Nanobody mutants against a bacterial DNA base-flipping protein

The target is a bacterial DNA base-flipping protein: MDNHDSFPQRVYQIVAAIPEGYVTTYGEIAALAGSPRAARQVGGVLKRLPEGSRLPWHRVVNRQGVISLTGPDLQRQRQALLSEGVMVSGDGHIDMLRYRWRY

The starting binder is a nanobody, numbered sequentially along its chain: EVQLVESGGGLVQPGGSLRLSCAASGRTSSIVTMAWYRQAPGKGRELVAGILRIGLLFYADSVKGRFTISRDNAKNTLYLQMNSLRPEDTAVYYCAAVVLYPDGDNPHASNISEYWGQGTLVTVSS

In silico complex, binder last:
């Protein structure tokens, strides 16, 4: 087993694997990263990504399938998802039955 | 650097089976995801199935129950067993790998790269 990865590195690996056209939640990533109660910590890890990161953090939403950002940031994430074929309402709601990454 | 080489494509009748292989070489220890995509004539490339380094498998709805993805870690080879093939499965199948490299000492900085094979054609036709 090659688990020398830090928690942020495990989060990056999982986020990098989310396929285009799908979304998942902070809680799901936390569980896959081995810390199922750490959803808030996943959010913190993703917020600390450097400007210009190519990680698809835009594919991560909250438990209710809602973009947790507001204002211009919400619209930026929404446009990224729309460009990948994920339908997102004007206020950031996503049909998780249709778009949730299933495995 | 990662190189991916697919094999196993061919012509098969509806209801038949094929097994695709994807041999990975180079810096394979940095691969975090391997997946199969397909592109039918006149259509975009779509996800078929994937496997994460942590062991998680995922499938497109259109292939669940018919296709099985697996990996032989000793051979660095990804497989796609395709059963109950239908004409709509006709496509060029591509193997893809997602690679993460650490970017210096910053735990929040990572380089992401995607590598693709050349594709293998699967034709399902009577």
């Amino acid at each position: 087993m090659d688990n020398h990865d830090s928690f942020p590195q495990r989060v990056y690996q999982i986020v990098a694997a989310i396929p285009e056209g799908y979304v998942t939640t902070y809680g799901e990533i936390a569980a896959l990263a081995g810390s199922p109660r750490a959803a808030r910590q996943v959010g913190g890890v993703l917020k600390r990504l450097p400007e210009g990161s190519r990680l698809p953090w835009h594919r991560v939403v909250n438990r209710q399938g809602v973009i947790s950002l507001t204002g211009p940031d919400l619209q930026r994430q929404r446009q990224a998802l729309l460009s990948e074929g994920v339908m997102v309402s004007g206020d950031g709601h996503i049909d998780m039955l249709r778009y949730r990454w299933r495995y | 650097e990662v190189q991916l080489v697919e094999s196993g494509g061919g012509l098969v009748q509806p209801g038949g089976s094929l097994r695709l292989s994807c041999a990975a070489s180079g810096r394979t220890s940095s691969i975090v995801t391997m997946a199969w995509y397909r592109q039918a004539p006149g259509k975009g490339r779509e996800l078929v199935a994937g496997i994460l380094r942590i062991g998680l498998l995922f499938y497109a709805d259109s292939v669940k129950g018919r296709f099985t993805i697996s990996r032989d870690n000793a051979k660095n080879t990804l497989y796609l067993q395709m059963n109950s093939l239908r004409p709509e499965d006709t496509a060029v199948y591509y193997c893809a790998a997602v690679v993460l490299y650490p970017d210096g000492d910053n735990p929040h900085a990572s380089n992401i790269s995607e590598y693709w094979g050349q594709g293998t054609l699967v034709t399902v036709s009577s």

All structures and binding outcomes here are computer predictions, not measurements.

Are L52W and R53Y together expected to increase the starting binder's affinity? No, a decrease is expected. In the binder's CDR2 loop, L52 rests against target A17 and W101, while R53 forms a salt bridge with target D5 and a hydrogen bond with target Q13. The mutant has no reliable pose, so added bulk and lost charge are only possible causes. The starting binder remains the template, the best design so far, from which each mutant is made.

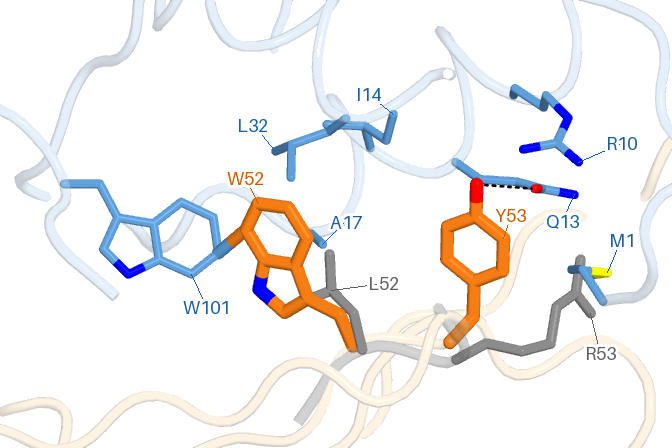
L52W and R53Y near target Q13, A17 and W101, with old side chains gray, new ones orange and target residues blue. Only one of the repeated predictions is pictured each time, with dashes for its possible hydrogen bonds; a bond that most other predictions lack is treated as absent in the text.

Do F58Y and I112D hurt predicted binding? Yes, they do. Binder F58 in CDR2 lies against target W101 and Y103, and binder I112 in CDR3 against target A16 and R54. Both replacements make a hydrophobic side chain more polar, which may spoil this packing, but the mutant cannot be placed on the target with confidence.

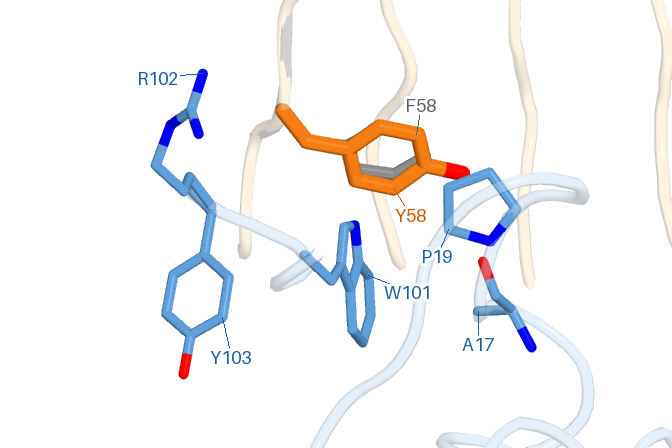
F58Y laid onto the earlier design's pose, near target P19, W101 and Y103.

With V32E and T33Y, would the modelled binder be stronger or weaker? Weaker. In the template these CDR1 residues touch target Q13 and A17, respectively. A charge and a large ring may suit these sites poorly, though there is no trustworthy pose to confirm it.

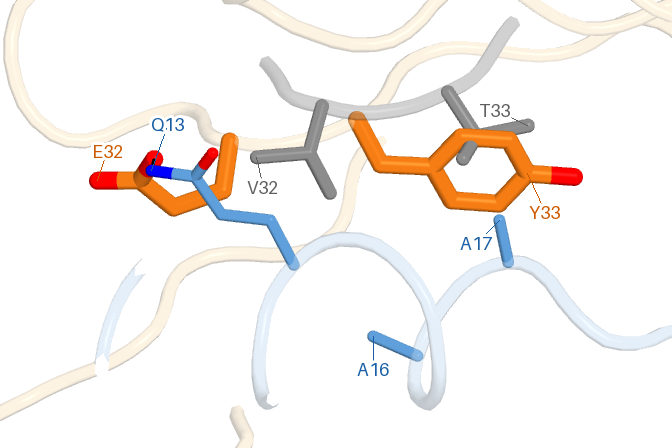
V32E and T33Y beside target Q13, A16 and A17.

Is predicted binding diminished in the L52I mutant? No, it is enhanced, and this mutant becomes the template. Isoleucine keeps leucine's contacts with target A17 and W101, while binder I112 gains one with target L55. The two side chains are equal in size, so the benefit plausibly comes from shape, with isoleucine branching closer to the backbone.

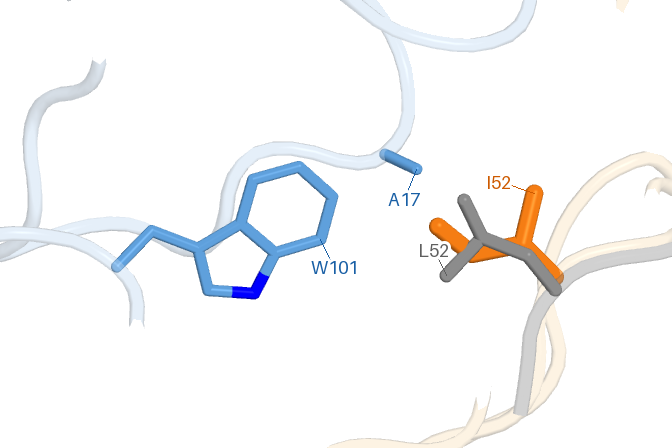
L52I beside target A17 and W101.

True or false: relative to the template, V32I is predicted to favor binding. False; it would disfavor binding. Either side chain touches target Q13, and binder H108 gains a backbone hydrogen bond to target Y12. These contacts do not explain the decline.

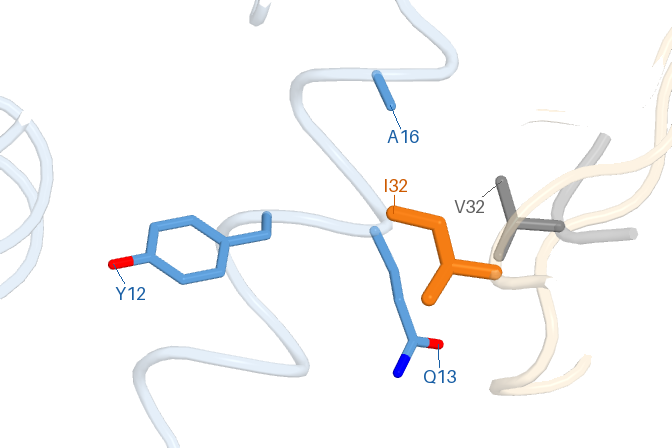
V32I near target Y12, Q13 and A16.

Is it true that T33V and S110P would leave binding unaffected? No, predicted binding rises sharply, and both join the template. At binder position 33, valine trades a hydroxyl for a methyl and touches target A16 as well as A17. In CDR3, S110 has no lasting contact, whereas proline sits against target Y12 and may stiffen the loop. Both add nonpolar contact, and neither can be credited alone.

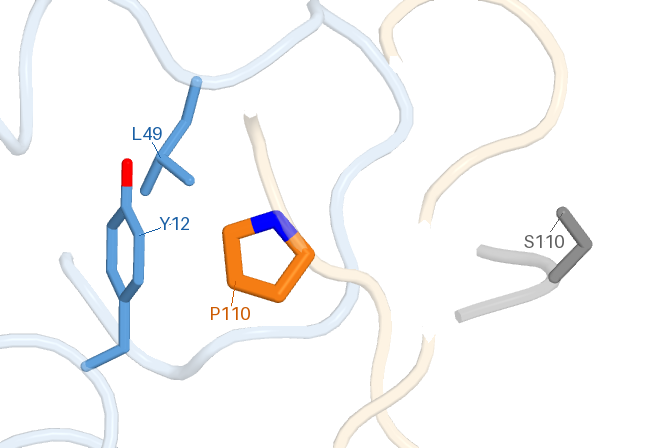
S110P near target Y12 and L49, with the old binder laid onto the new pose.

Are V32I and V98I together expected to increase affinity? Yes, an increase is expected, and both are carried forward. Binder V98 in CDR3 only grazes target A16, while the longer isoleucine settles against it. Binder position 32 stays on target Q13, which gains a backbone hydrogen bond with binder I54. Filling space near target A16 is a plausible explanation, since V32I alone fares worse, but that comparison uses an earlier template and V98I is not tested by itself.

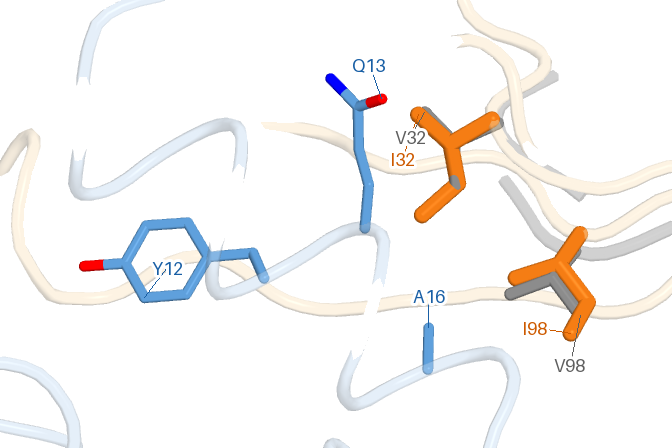
V32I and V98I near target Y12, Q13 and A16.

Do P107W and I112Y hurt modelled binding? Yes, severely. Binder P107 in CDR3 has no stable contact in this template, and tryptophan reaches target Y12. Tyrosine at 112 keeps target R54 and L55 and adds A16, but binder N111 loses its packing and hydrogen bond with target R54. The large rings may distort the loop at a cost their new contacts do not repay.

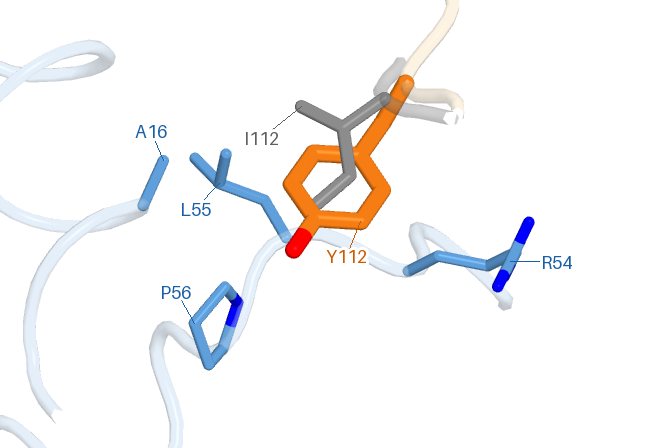
I112Y among target A16, R54, L55 and P56.

Would P110L make a stronger or weaker binder? Much weaker, by prediction. Binder P110 touches target Y12 and L49, while leucine keeps only Y12. Binder I98 and A109 also part from target A16 and P50, respectively, and binder I54 loses its backbone hydrogen bond to target Q13. Such scattered losses suggest that proline's rigid ring helps seat the binder as a whole.

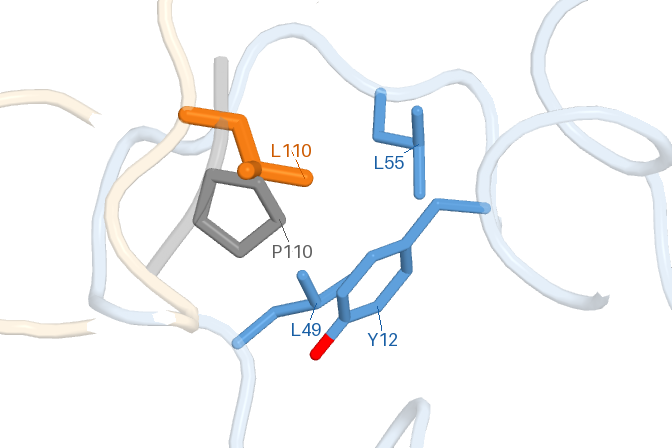
P110L near target Y12, L49 and L55.

Is computed binding diminished in the V33M mutant? Yes, greatly. Methionine touches target A17 as valine does, but the backbone hydrogen bond between binder I54 and target Q13 disappears. An alanine on a helix allows a close approach, and a longer side chain facing it may hold the binder away.

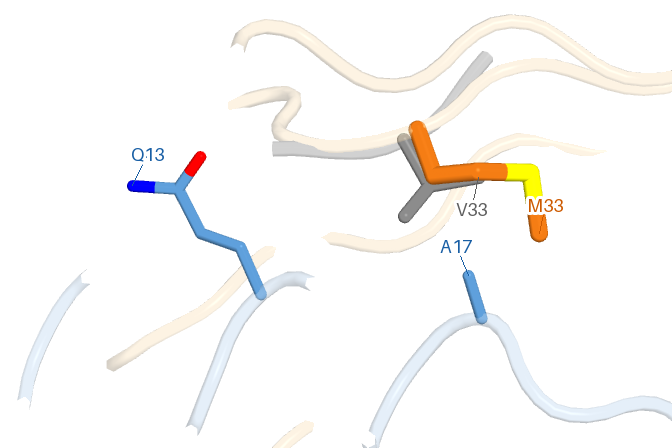
V33M beside target Q13 and A17.

True or false: R53H with L56W would favor binding over the template. False; the pair is predicted to disfavor it strongly. Histidine stays on target Q13 but gives up the salt bridge to target D5. Tryptophan, also in CDR2, keeps target L32 and trades Y103 for W101. Nearby, binder I52 leaves target Q13, and binder I54 exchanges target Q13 and I14 for M1. Lost charge and a rearranged loop could both contribute.

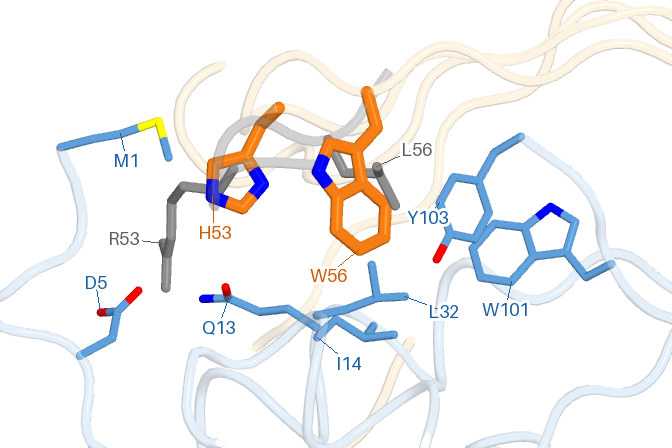
L56W and R53H near target D5, Q13, L32, W101 and Y103.

Is it true that L56Q and S113F would leave predicted binding unaffected? Yes, essentially, and the template stays as it is. Glutamine keeps leucine's contact with target L32 but not Y103, and binder position 113 in CDR3 has no steady partner before or after. Binder N111 also loses its hold on target R54. The contacts do not show why these losses cost so little.

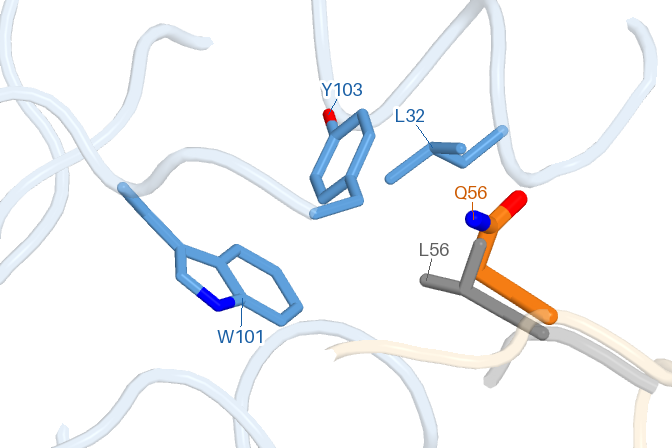
L56Q near target L32, W101 and Y103.

Is R53H alone expected to increase affinity? No, a decrease is expected. Histidine still touches target Q13 and now hydrogen-bonds to it, but the salt bridge to target D5 is gone. Other contacts shuffle: binder I52 moves from target Q13 to W101, for example, and binder I54 loses its backbone hydrogen bond. Shorter and mostly uncharged, histidine is probably a poor substitute for arginine opposite an aspartate.

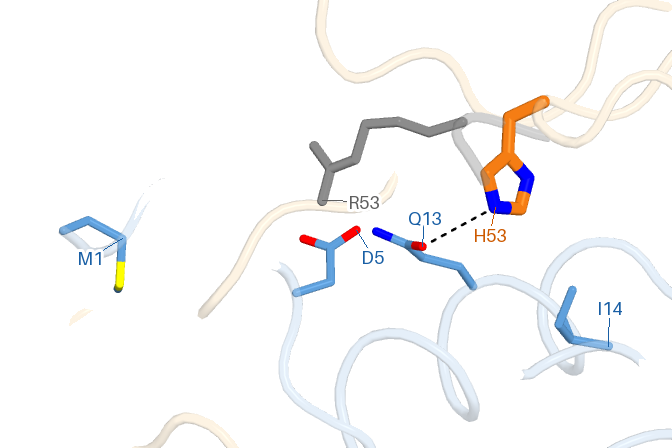
R53H near target M1, D5, Q13 and I14.

Does V33W hurt predicted binding? Yes, badly. Tryptophan retains valine's contact with target A17, but binder F58 loses its own contact with that alanine. As with methionine, the likely trouble is too much bulk in a tight space.

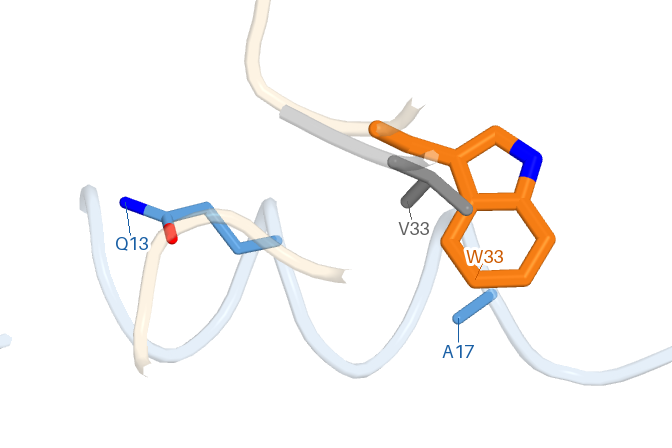
V33W beside target Q13 and A17.

If N111L were made, would the predicted binder be stronger or weaker? Weaker. Binder N111 in CDR3 lies against target R54 and hydrogen-bonds to its backbone. Leucine's side chain cannot make that bond and only brushes the arginine, while binder P110 loses target L49. A polar amide seems better suited here, although the L56Q and S113F mutant loses the same bond without a net cost.

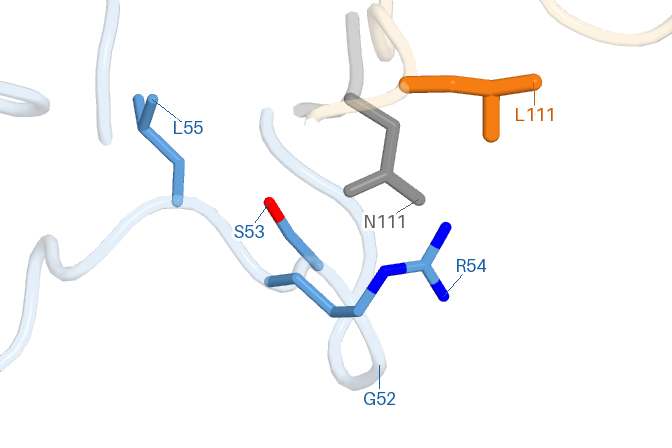
N111L beside target G52, S53, R54 and L55.

Is modelled binding diminished in the H108D mutant? No, it is about the same, and the replacement is not kept. In this template, binder H108 in CDR3 hardly reaches target Y12, while aspartate makes a backbone hydrogen bond with it. The side chain at this position appears to matter little.

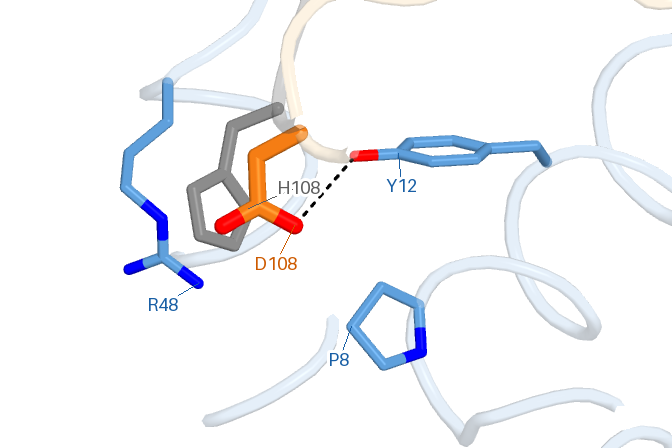
H108D near target P8, Y12 and R48.

True or false: R53G with S113R would favor binding relative to the template. False; predicted binding falls steeply. Glycine removes the salt bridge to target D5 and most of the contact with target Q13. At binder position 113, previously out of contact, arginine puts a positive charge close to target R54. Lost attraction and new repulsion may both contribute.

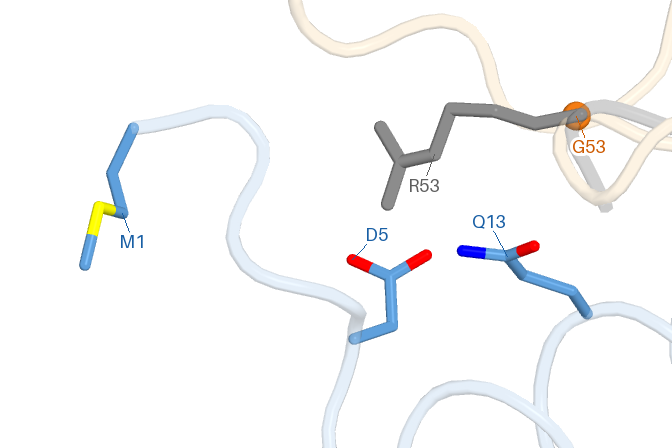
R53G near target M1, D5 and Q13.

Is it true that I32Q and I112F would leave binding unaffected? No, a large drop is predicted. Glutamine stays against target Q13 and adds a hydrogen bond to it. Phenylalanine keeps target R54 and L55 and reaches P56, but binder N111 loses its packing and bond with target R54. The resemblance to the mutant carrying I112Y suggests that a ring crowds this site, though neither aromatic replacement is tested alone.

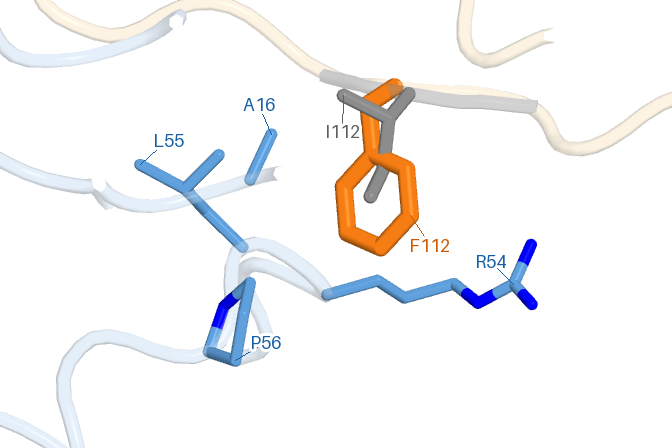
I112F among target A16, R54, L55 and P56.

Are I54S and Y101D expected to increase affinity? No, a large decrease is expected. Serine at binder position 54 in CDR2 keeps the backbone hydrogen bond to target Q13 but loses isoleucine's packing against target R10 and I14. In CDR3, binder Y101 hydrogen-bonds to target R54, whereas aspartate makes no lasting contact despite its opposite charge, perhaps because it is too short. Binder N111 also stops packing against that arginine. Either replacement could be responsible.

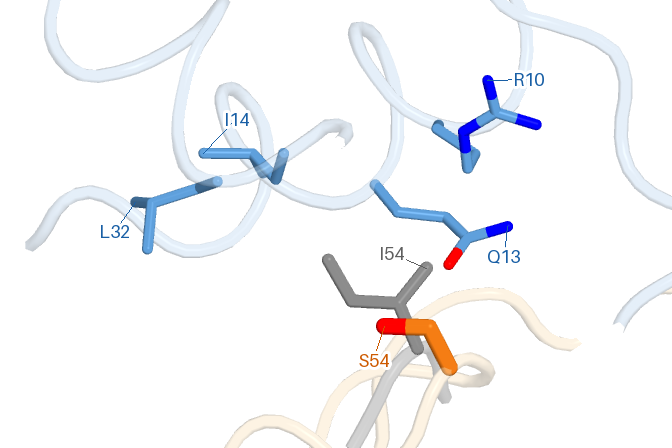
I54S near target R10, Q13, I14 and L32.

Which design is best overall? The template carrying V32I, T33V, L52I, V98I and S110P, which has a confidently modelled interface and is predicted to bind far better than the start.

Its sequence is: EVQLVESGGGLVQPGGSLRLSCAASGRTSSIIVMAWYRQAPGKGRELVAGIIRIGLLFYADSVKGRFTISRDNAKNTLYLQMNSLRPEDTAVYYCAAIVLYPDGDNPHAPNISEYWGQGTLVTVSS

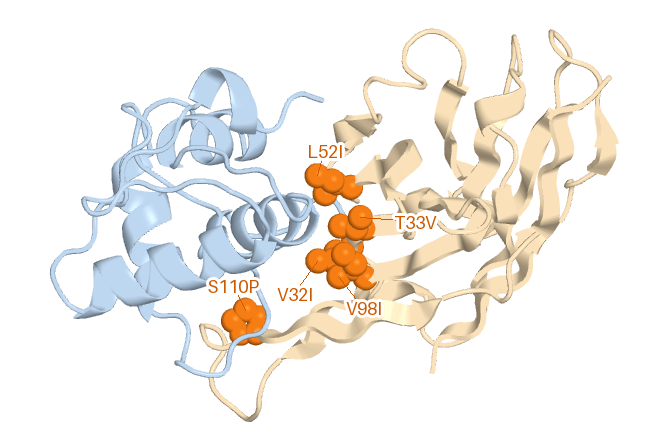
The whole final complex, with the target pale blue, the binder pale orange and side chains that differ from the start as orange spheres.

What does this target want from a binder? The predictions favor compact, branched hydrophobic side chains against the helical face bearing target Q13, A16 and A17: valine at binder position 33 and isoleucine at 52 and 98. Isoleucine at 32 is supported only alongside I98. They also favor binder R53 for its salt bridge to target D5, binder P110 against target Y12 and L49, and binder N111 beside the backbone of target R54. The best design keeps hydrophobic packing from its own I54, F58 and I112 and a hydrogen bond from Y101, though these positions are tested only in paired replacements.

The predictions disfavor bulk at binder position 33, loss of the positive charge at 53, and leucine at 110 or 111. Less certainly, they disfavor an aromatic or acidic residue at 112 and a positive charge at 113. Across these mutants, a close fit appears to matter more than extra contacts from larger side chains.